Side-chain preferences of a minibinder against an LprI family protein

The surface that the binder covers on its target, a lysozyme inhibitor LprI family protein from Photobacterium kishitanii, comprises a helical face bearing aliphatic, aromatic and amide side chains, together with a neighbouring loop and the start of another helix. Every structure and every reported effect on binding is a computational prediction, not an experimental measurement.

The target sequence is: MSKVYLFFLLLICFKSIASNNPCDTENGGVIAGYNCVNNKIIIAEKKLDKSYKEALLRINDESPKLITEFNFAQKEWRKYKDAECDFIGKSATDSPWQGVQIKECQLNMILLRAKYIDSVYFG

The 86-residue starting binder is: SAIQAVQEQGDILLELLPIALRQKNKNASEEQKEAYKKQYNDISFNFLQKMSEVQQSKLSEEEKVKEYAKLVAQFKEQIAKFIKSN

Predicted starting complex, target first:
Amino acid sequence: MSKVYLFFLLLICFKSIASNNPCDTENGGVIAGYNCVNNKIIIAEKKLDKSYKEALLRINDESPKLITEFNFAQKEWRKYKDAECDFIGKSATDSPWQGVQIKECQLNMILLRAKYIDSVYFG
Amino acid sequence: SAIQAVQEQGDILLELLPIALRQKNKNASEEQKEAYKKQYNDISFNFLQKMSEVQQSKLSEEEKVKEYAKLVAQFKEQIAKFIKSN
């Protein structure tokens, strides 16, 4: 790839690849970014709820006495998520994007938790 | 669009708030800086969350514009109080 083509790709990247971020709205500001991440959190929470409910069925079939411990673990995970993402927000500079960063942290943790629960062996 | 215009006003105010915080911090004690940072975070996060709740609501576009304008006006008042307080 020529140096000129790479340079034009970088210019296109400022507009096109920056907009490849799921919530990077080139024509939007902080409010649009915040709304976008919150909308994705709604979807991610539905995925987590489905994963969690399906896991409860597996636990009930294999080791029903462990349902209480699983529910306790999920409750503690939610506290951890809130504390971790609050820490991430407090570590950021005084930027109008701080709220978006907190929500991005929450989104990522919810998706990872759902993936983890889907893959965990209960038997 | 009318939604974009109101959101642009809100974005301008969001950029004003850290400037106000820096001004308040110029002669502030460490205890005051901590209190100001908490007020700053509470004001901005509450505003963003309320705007997002309106966006997610089932209100009509016209009703959403009205609610956004109300929230932006309230946010502007909160910033003014933050600037004037000690």

Binder Gln7, Asp11 and Leu14 in the first helix, and Phe47, Leu48 and Met51 in the second, surround target Ile31. Other residues of the second helix reach target Tyr34, Asn35 and Asn38, and the loop at Asp94 and Ser95. Substitutions are always in the binder, and each variant is built on and compared with the reference, the best design up to that point.

Changing glutamate 15 to aspartate, lysine 37 to leucine and leucine 48 to glutamate is expected to weaken binding greatly, and yields no reliable model of the complex. Glu15 only grazes target Pro96, but Lys37 forms a salt bridge with target Asp94, and Leu48 lies against target Val30, Ile31 and Tyr34. Removing the positive charge and placing a carboxylate among nonpolar groups could both be costly.

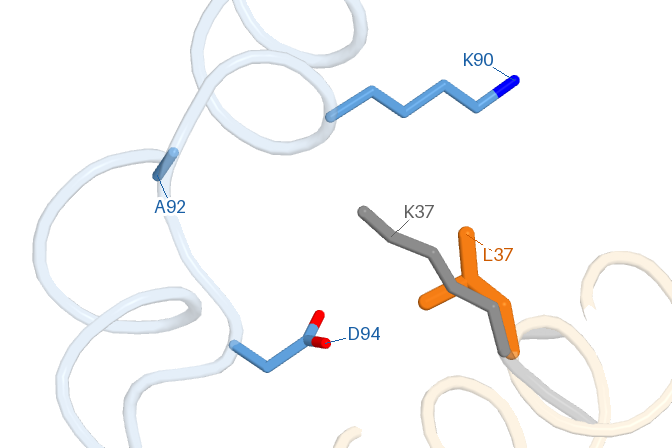
Lysine 37 to leucine, overlaid on the reference pose near target Lys90 and Asp94, with the old side chain gray, the new one orange and target residues blue. These views use one predicted model apiece and draw its polar contacts as dashes; only those that persist from model to model count as bonds in the text.

With aspartate 11 to tyrosine, glutamate 15 to tryptophan and proline 18 to valine, the predicted interaction suffers. The new residues all reach target Pro96, and Tyr11 hydrogen-bonds to target Trp97. However, the hydrogen bonds from Asp11 to the backbone of target Val30 and Ile31 disappear, and binder positions 11, 14 and 48 lose their hold on Ile31. Added bulk at the loop seems a poor exchange for that fit.

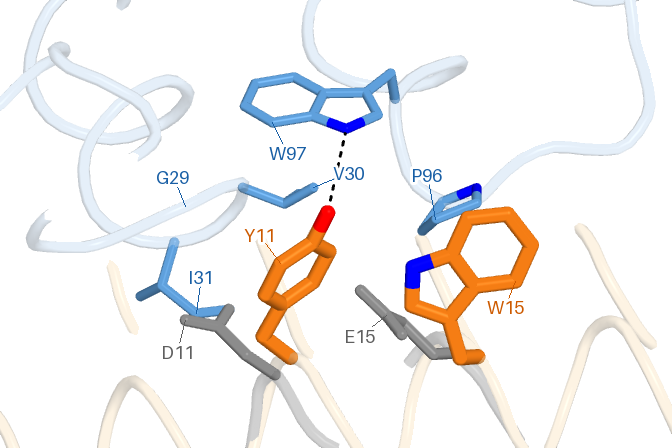
Aspartate 11 to tyrosine and glutamate 15 to tryptophan, with target Val30, Ile31, Pro96 and Trp97.

Combining aspartate 11 to valine, phenylalanine 45 to leucine and phenylalanine 47 to arginine is predicted to make a much worse binder, one that cannot be placed with confidence. Valine cannot reproduce the side-chain hydrogen bonds of Asp11, and arginine brings a charge where Phe47 touches target Ile31. Leucine also replaces the ring lying on target Gly99, and these effects cannot be separated.

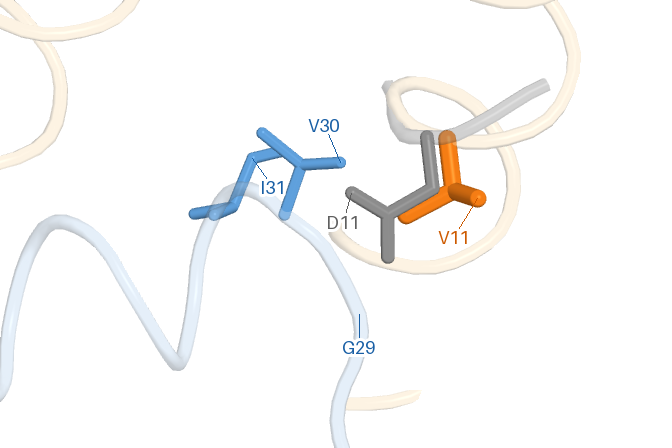
Aspartate 11 to valine, overlaid on the reference pose beside target Gly29, Val30 and Ile31.

Relative to the reference, the variant with aspartate 11 to serine and phenylalanine 47 to isoleucine is predicted to bind far worse, with an uncertain pose. Both original residues contact target Ile31. Serine is shorter than aspartate and lacks the charge that suits backbone amides at the start of a helix, while isoleucine offers less surface than phenylalanine. Either may be responsible.

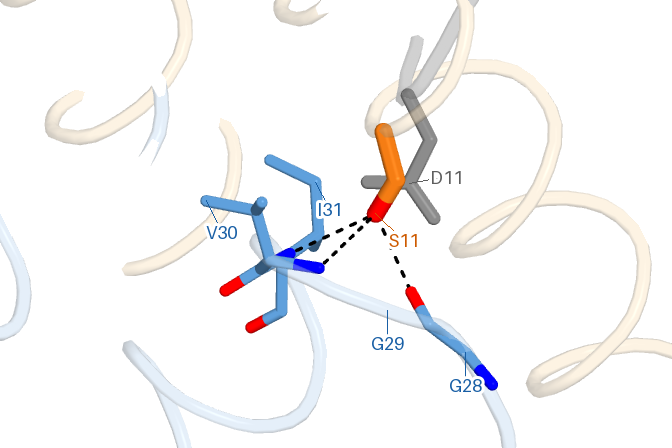
Aspartate 11 to serine, with target Gly29, Val30 and Ile31.

Computed binding after glutamate 15 to isoleucine is on par with that of the reference. Glu15 merely brushes target Pro96, and Ile15 makes no persistent contact, so neither side chain appears to contribute much. The substitution is not kept.

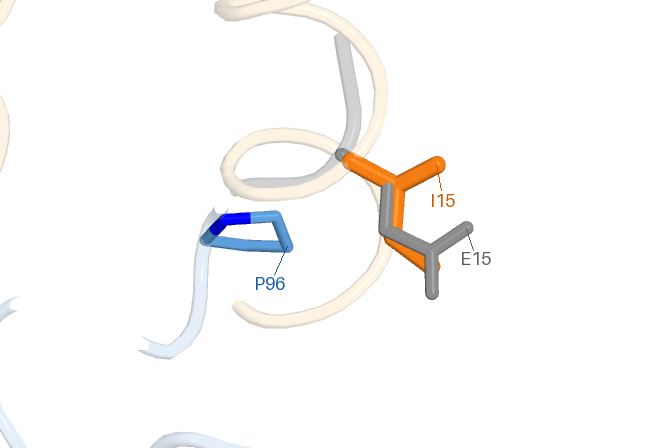
Glutamate 15 to isoleucine, with target Pro96.

If glutamine 7 is changed to valine and serine 52 to asparagine, the binder is predicted to bind better. Valine keeps the contact with target Ile31 using a wholly nonpolar side chain. Ser52 touches target Tyr34 and hydrogen-bonds to Asn38, whereas Asn52 rests against both and hydrogen-bonds to target Asn35. Either change may account for the gain, which comes although binder Gln56 loses its contacts with target Asn39 and Ile42. This variant becomes the reference.

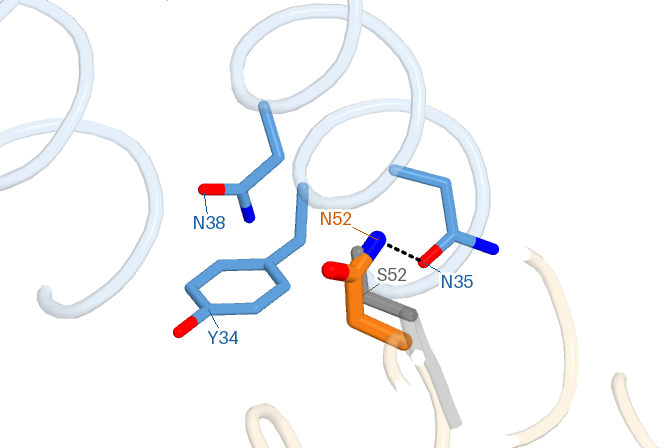
Serine 52 to asparagine, with target Tyr34, Asn35 and Asn38.

Together, lysine 37 to arginine, leucine 48 to isoleucine and glutamine 49 to phenylalanine are expected to weaken binding sharply. Position 37 is marginal before and after. Ile48 keeps target Tyr34 but loses Ile31, and Phe49 gives up the hydrogen bond to Tyr34 for a glancing contact. Binder Phe45 also leaves target Ile102. New contacts from binder Tyr40 and Asn52 apparently do not compensate.

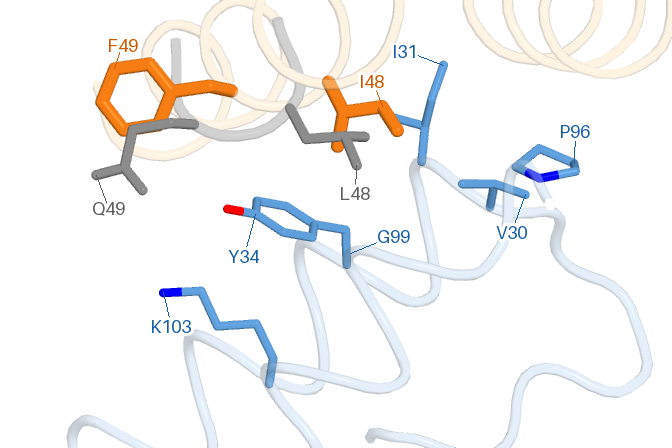
Leucine 48 to isoleucine and glutamine 49 to phenylalanine, with target Ile31, Tyr34 and Lys103.

With tyrosine 40 to lysine, the modelled interaction benefits. Tyr40 hydrogen-bonds to the backbone of target Ser95, whereas Lys40 forms a salt bridge with target Asp94 and a hydrogen bond to Gln98. Binder Glu15 and Pro18 also settle against target Pro96 and Ser95, respectively. A flexible, positive side chain plausibly suits this polar, acidic site, and the variant becomes the reference.

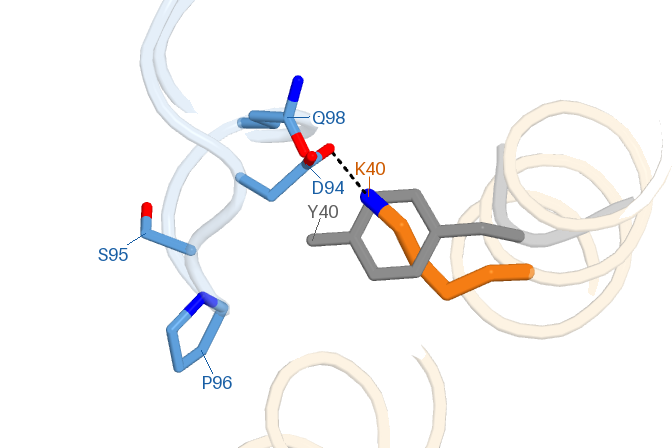
Tyrosine 40 to lysine, with target Asp94, Ser95 and Gln98.

The combination of leucine 14 to arginine, proline 18 to phenylalanine and phenylalanine 45 to histidine is computed to be a much poorer binder, and gives no trustworthy pose. Arginine puts a charge where Leu14 covers target Val30 and Ile31, and phenylalanine may crowd target Ser95 and Pro96. Histidine is more polar than the ring spanning target Gln98, Gly99 and Ile102. Any of these could contribute.

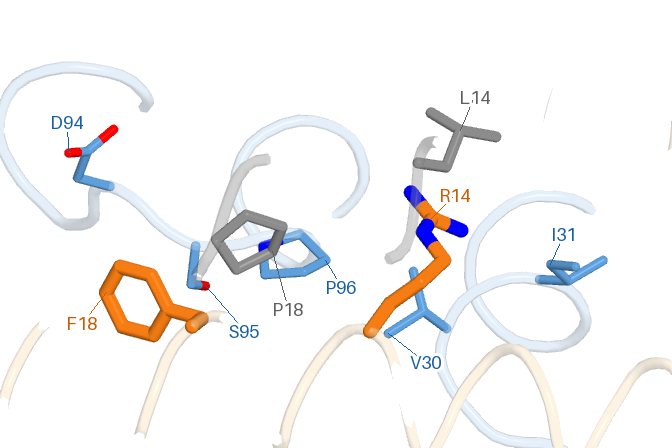
Proline 18 to phenylalanine and leucine 14 to arginine, with target Val30, Ile31, Ser95 and Pro96.

Against the reference, glutamine 55 to leucine gives worse predicted binding. Both side chains rest on target Asn35, while binder Gln56 regains a hydrogen bond to target Asn39 and binder Leu21 loses target Asp94. These shifts do not clearly explain the result, although an amide may be the better neighbour for an asparagine.

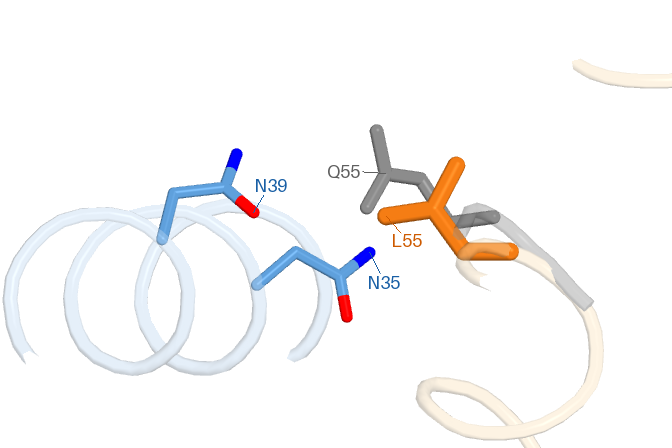
Glutamine 55 to leucine, with target Asn35 and Asn39.

After phenylalanine 45 to leucine and glutamate 53 to valine, modelled binding roughly matches that of the reference. Leu45 retains target Ile102 but not Gln98 or Gly99, and position 53 has no lasting contact in either form. Along the loop, binder Lys37 and Lys40 gain target Thr93 while other contacts lapse. An aromatic ring thus seems dispensable at position 45, but the reference is unchanged.

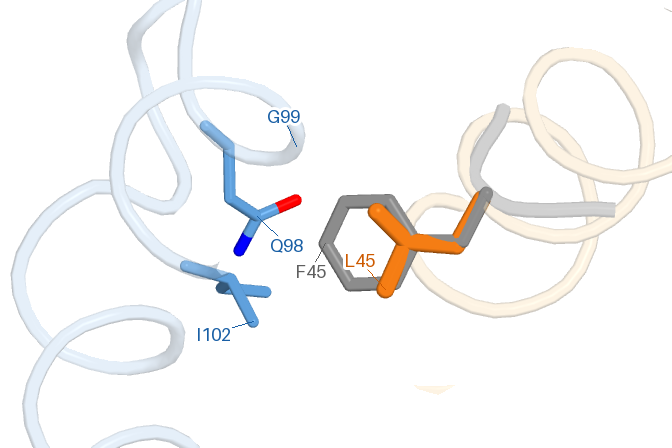
Phenylalanine 45 to leucine, with target Gln98, Gly99 and Ile102.

If glycine 10 is changed to tyrosine, lysine 40 to glutamine and glutamine 55 to methionine, the binder is expected to bind far worse, and its placement becomes doubtful. Gly10 sits at the edge of target Ile31, where a ring may not fit. Gln40 cannot form the salt bridge with target Asp94, and Met55 removes the amide beside target Asn35.

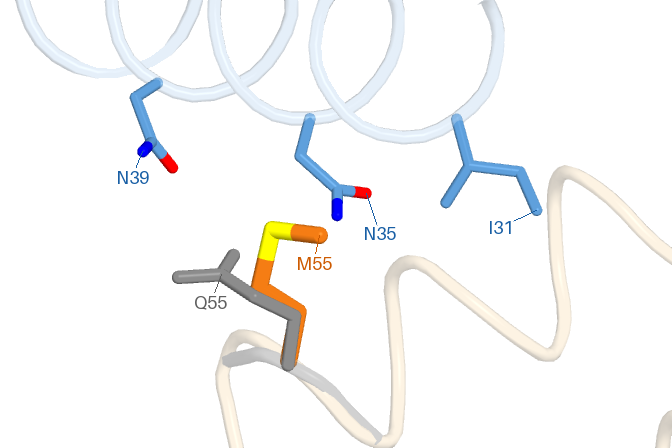
Glutamine 55 to methionine, overlaid on the reference pose near target Ile31, Asn35 and Asn39.

Leucine 14 to valine with phenylalanine 45 to methionine is expected to weaken binding substantially. The shorter Val14 touches target Val30 and Pro96 but no longer Ile31, and Met45 keeps only target Gly99, losing Gln98 and Ile102. Binder Pro18, Leu21 and Lys37 also lose loop contacts. Thinner coverage of the two isoleucines is a plausible cause.

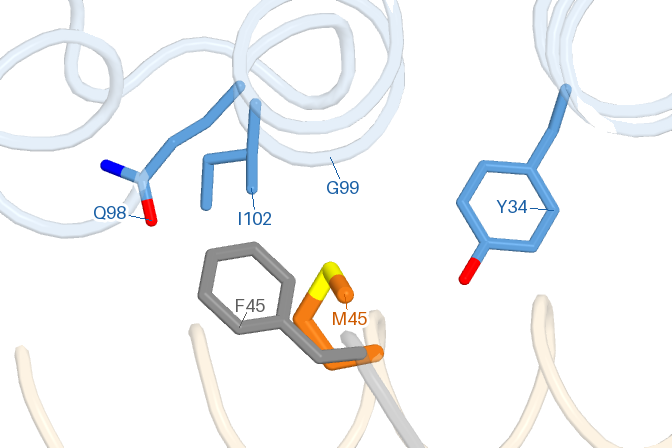
Phenylalanine 45 to methionine, with target Gln98, Gly99 and Ile102.

With leucine 48 to isoleucine alone, the computed interaction suffers severely, and no dependable pose emerges. Leu48 fits against target Val30, Ile31 and Tyr34. Isoleucine has the same size and similar hydrophobicity, but branches nearer the backbone and is less favourable in a helix, which suggests that shape matters here. This substitution may also explain much of the loss in the earlier variant that contains it.

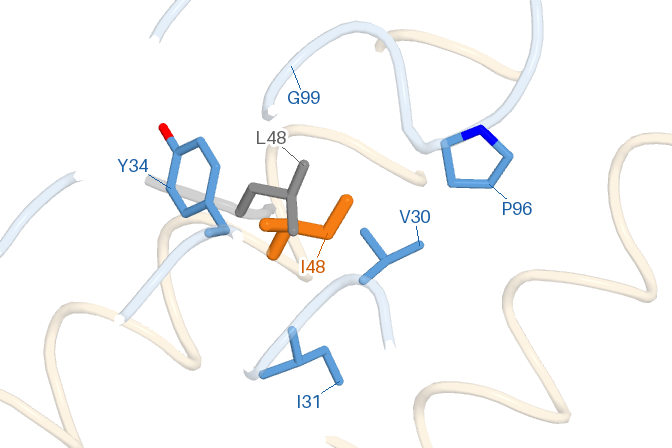
Leucine 48 to isoleucine, with target Val30, Ile31 and Tyr34.

Combining proline 18 to alanine, asparagine 41 to serine and glutamine 49 to glutamate is predicted to make a better binder. Ala18 keeps target Pro96, releases Ser95 and may regularise the first helix. Where Asn41 only skims target Gln98, Ser41 hydrogen-bonds to it. Gln49 has little contact with target Tyr34 in this reference, whereas Glu49 lies against it, hydrogen-bonds to it and forms a salt bridge with target Lys103.

Nearby, binder Leu21 shifts from target Asp94 to Thr93, and binder Arg22 bonds to the Asp94 backbone, while Lys40 loses its salt bridge and Lys37 its bond to the backbone of target Lys90. The credit cannot be divided among the substitutions, and all three pass into the new reference.

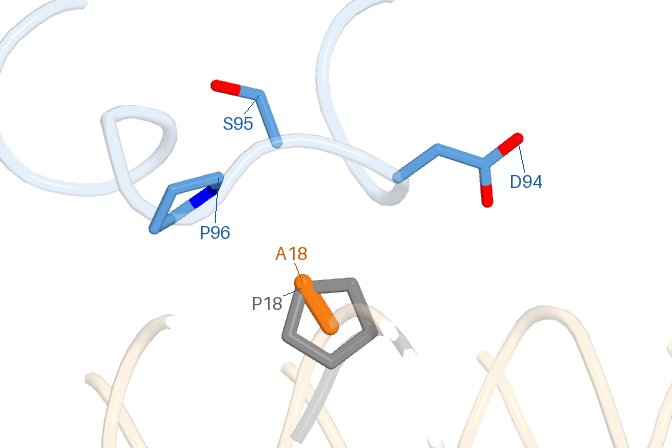
Proline 18 to alanine, with target Asp94, Ser95 and Pro96.

Compared with this reference, the variant with leucine 21 to glutamine and leucine 48 to phenylalanine is predicted to bind much worse, without a convincing pose. Glutamine makes the contact with target Thr93 more polar, and phenylalanine may be too large for the space beside target Ile31 and Tyr34. The latter fits the sensitivity of position 48, but is not isolated here.

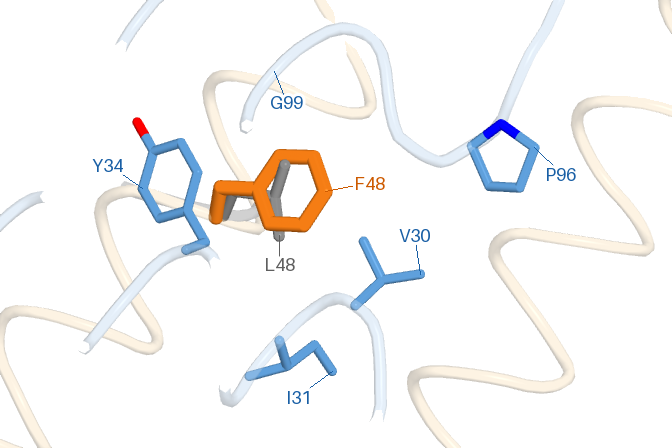
Leucine 48 to phenylalanine, with target Val30, Ile31 and Tyr34.

Predicted binding after methionine 51 to arginine and glutamine 56 to serine falls far below that of the reference, and the pose is unresolved. Met51 covers target Ile31, whereas Gln56 only borders target Asn38, Asn39 and Ile42. A charge beside the isoleucine is therefore the likelier cause.

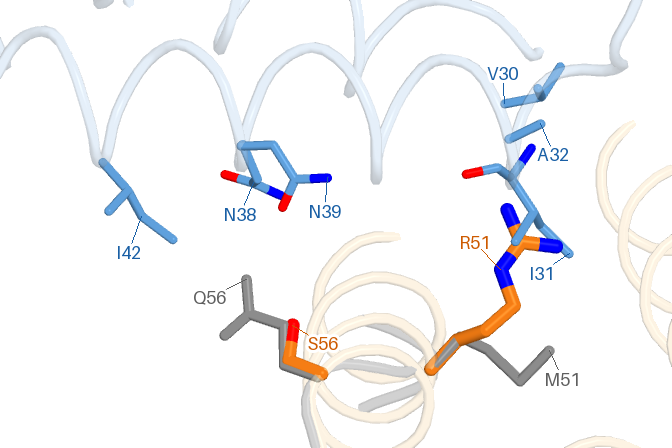
Glutamine 56 to serine and methionine 51 to arginine, overlaid on the reference pose near target Ile31, Asn38, Asn39 and Ile42.

If glutamate 8 is changed to asparagine, glutamine 39 to serine and tyrosine 68 to threonine, the binder is expected to bind about equally well. None of these positions, one in each helix, contacts the target consistently before or after, which agrees with the neutral result. The reference stands.

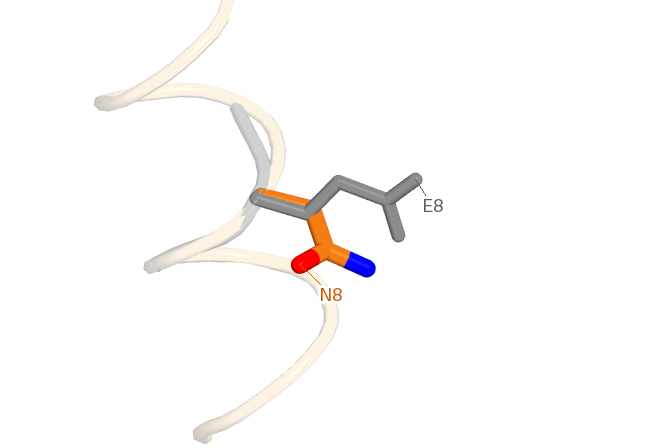
Glutamate 8 to asparagine, with no target residue near enough to be drawn.

The best design overall thus carries Val7, Ala18, Lys40, Ser41, Glu49 and Asn52. It is predicted to bind far better than the starting binder, and its interface is modelled with confidence.

Its sequence is: SAIQAVVEQGDILLELLAIALRQKNKNASEEQKEAYKKQKSDISFNFLEKMNEVQQSKLSEEEKVKEYAKLVAQFKEQIAKFIKSN

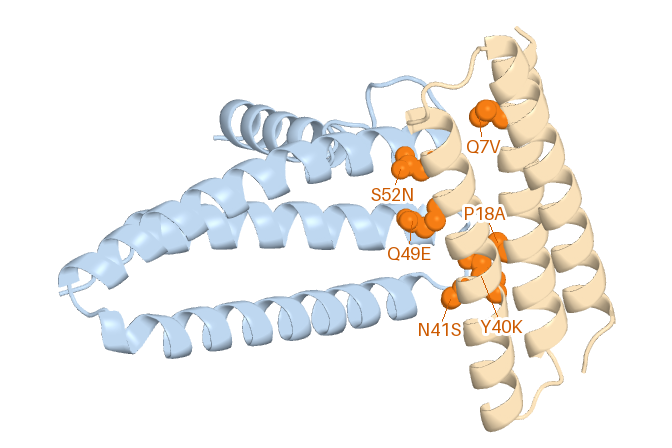
The whole final complex, with the target pale blue, the binder pale orange and side chains that differ from the start as orange spheres.

The predictions favour, above all, close nonpolar packing around target Ile31, supplied by binder Val7, Leu14, Phe47, Leu48 and Met51. The evidence is most direct at position 48, where even isoleucine is a poor replacement for leucine. They also favour aspartate at position 11, bonded to the backbone of target Val30 and Ile31, although it is never varied alone. Position 45 appears to accept phenylalanine or leucine.

Around this centre the models prefer matched polar groups: amides at binder positions 52 and 55 beside target Asn35, glutamate at 49 between target Tyr34 and Lys103, and serine at 41 facing target Gln98, with a small residue at 18 against target Pro96. Apart from Gln55, these are supported only in combination. Lysine at 40 helps on its own, and in the final model bonds to target Gln98 and the backbone of Thr93 and Ser95, so its value need not depend on a salt bridge. The predictions argue against introducing charges or altering side-chain shape around target Ile31, giving up the backbone hydrogen bonds of Asp11, and placing leucine at position 55.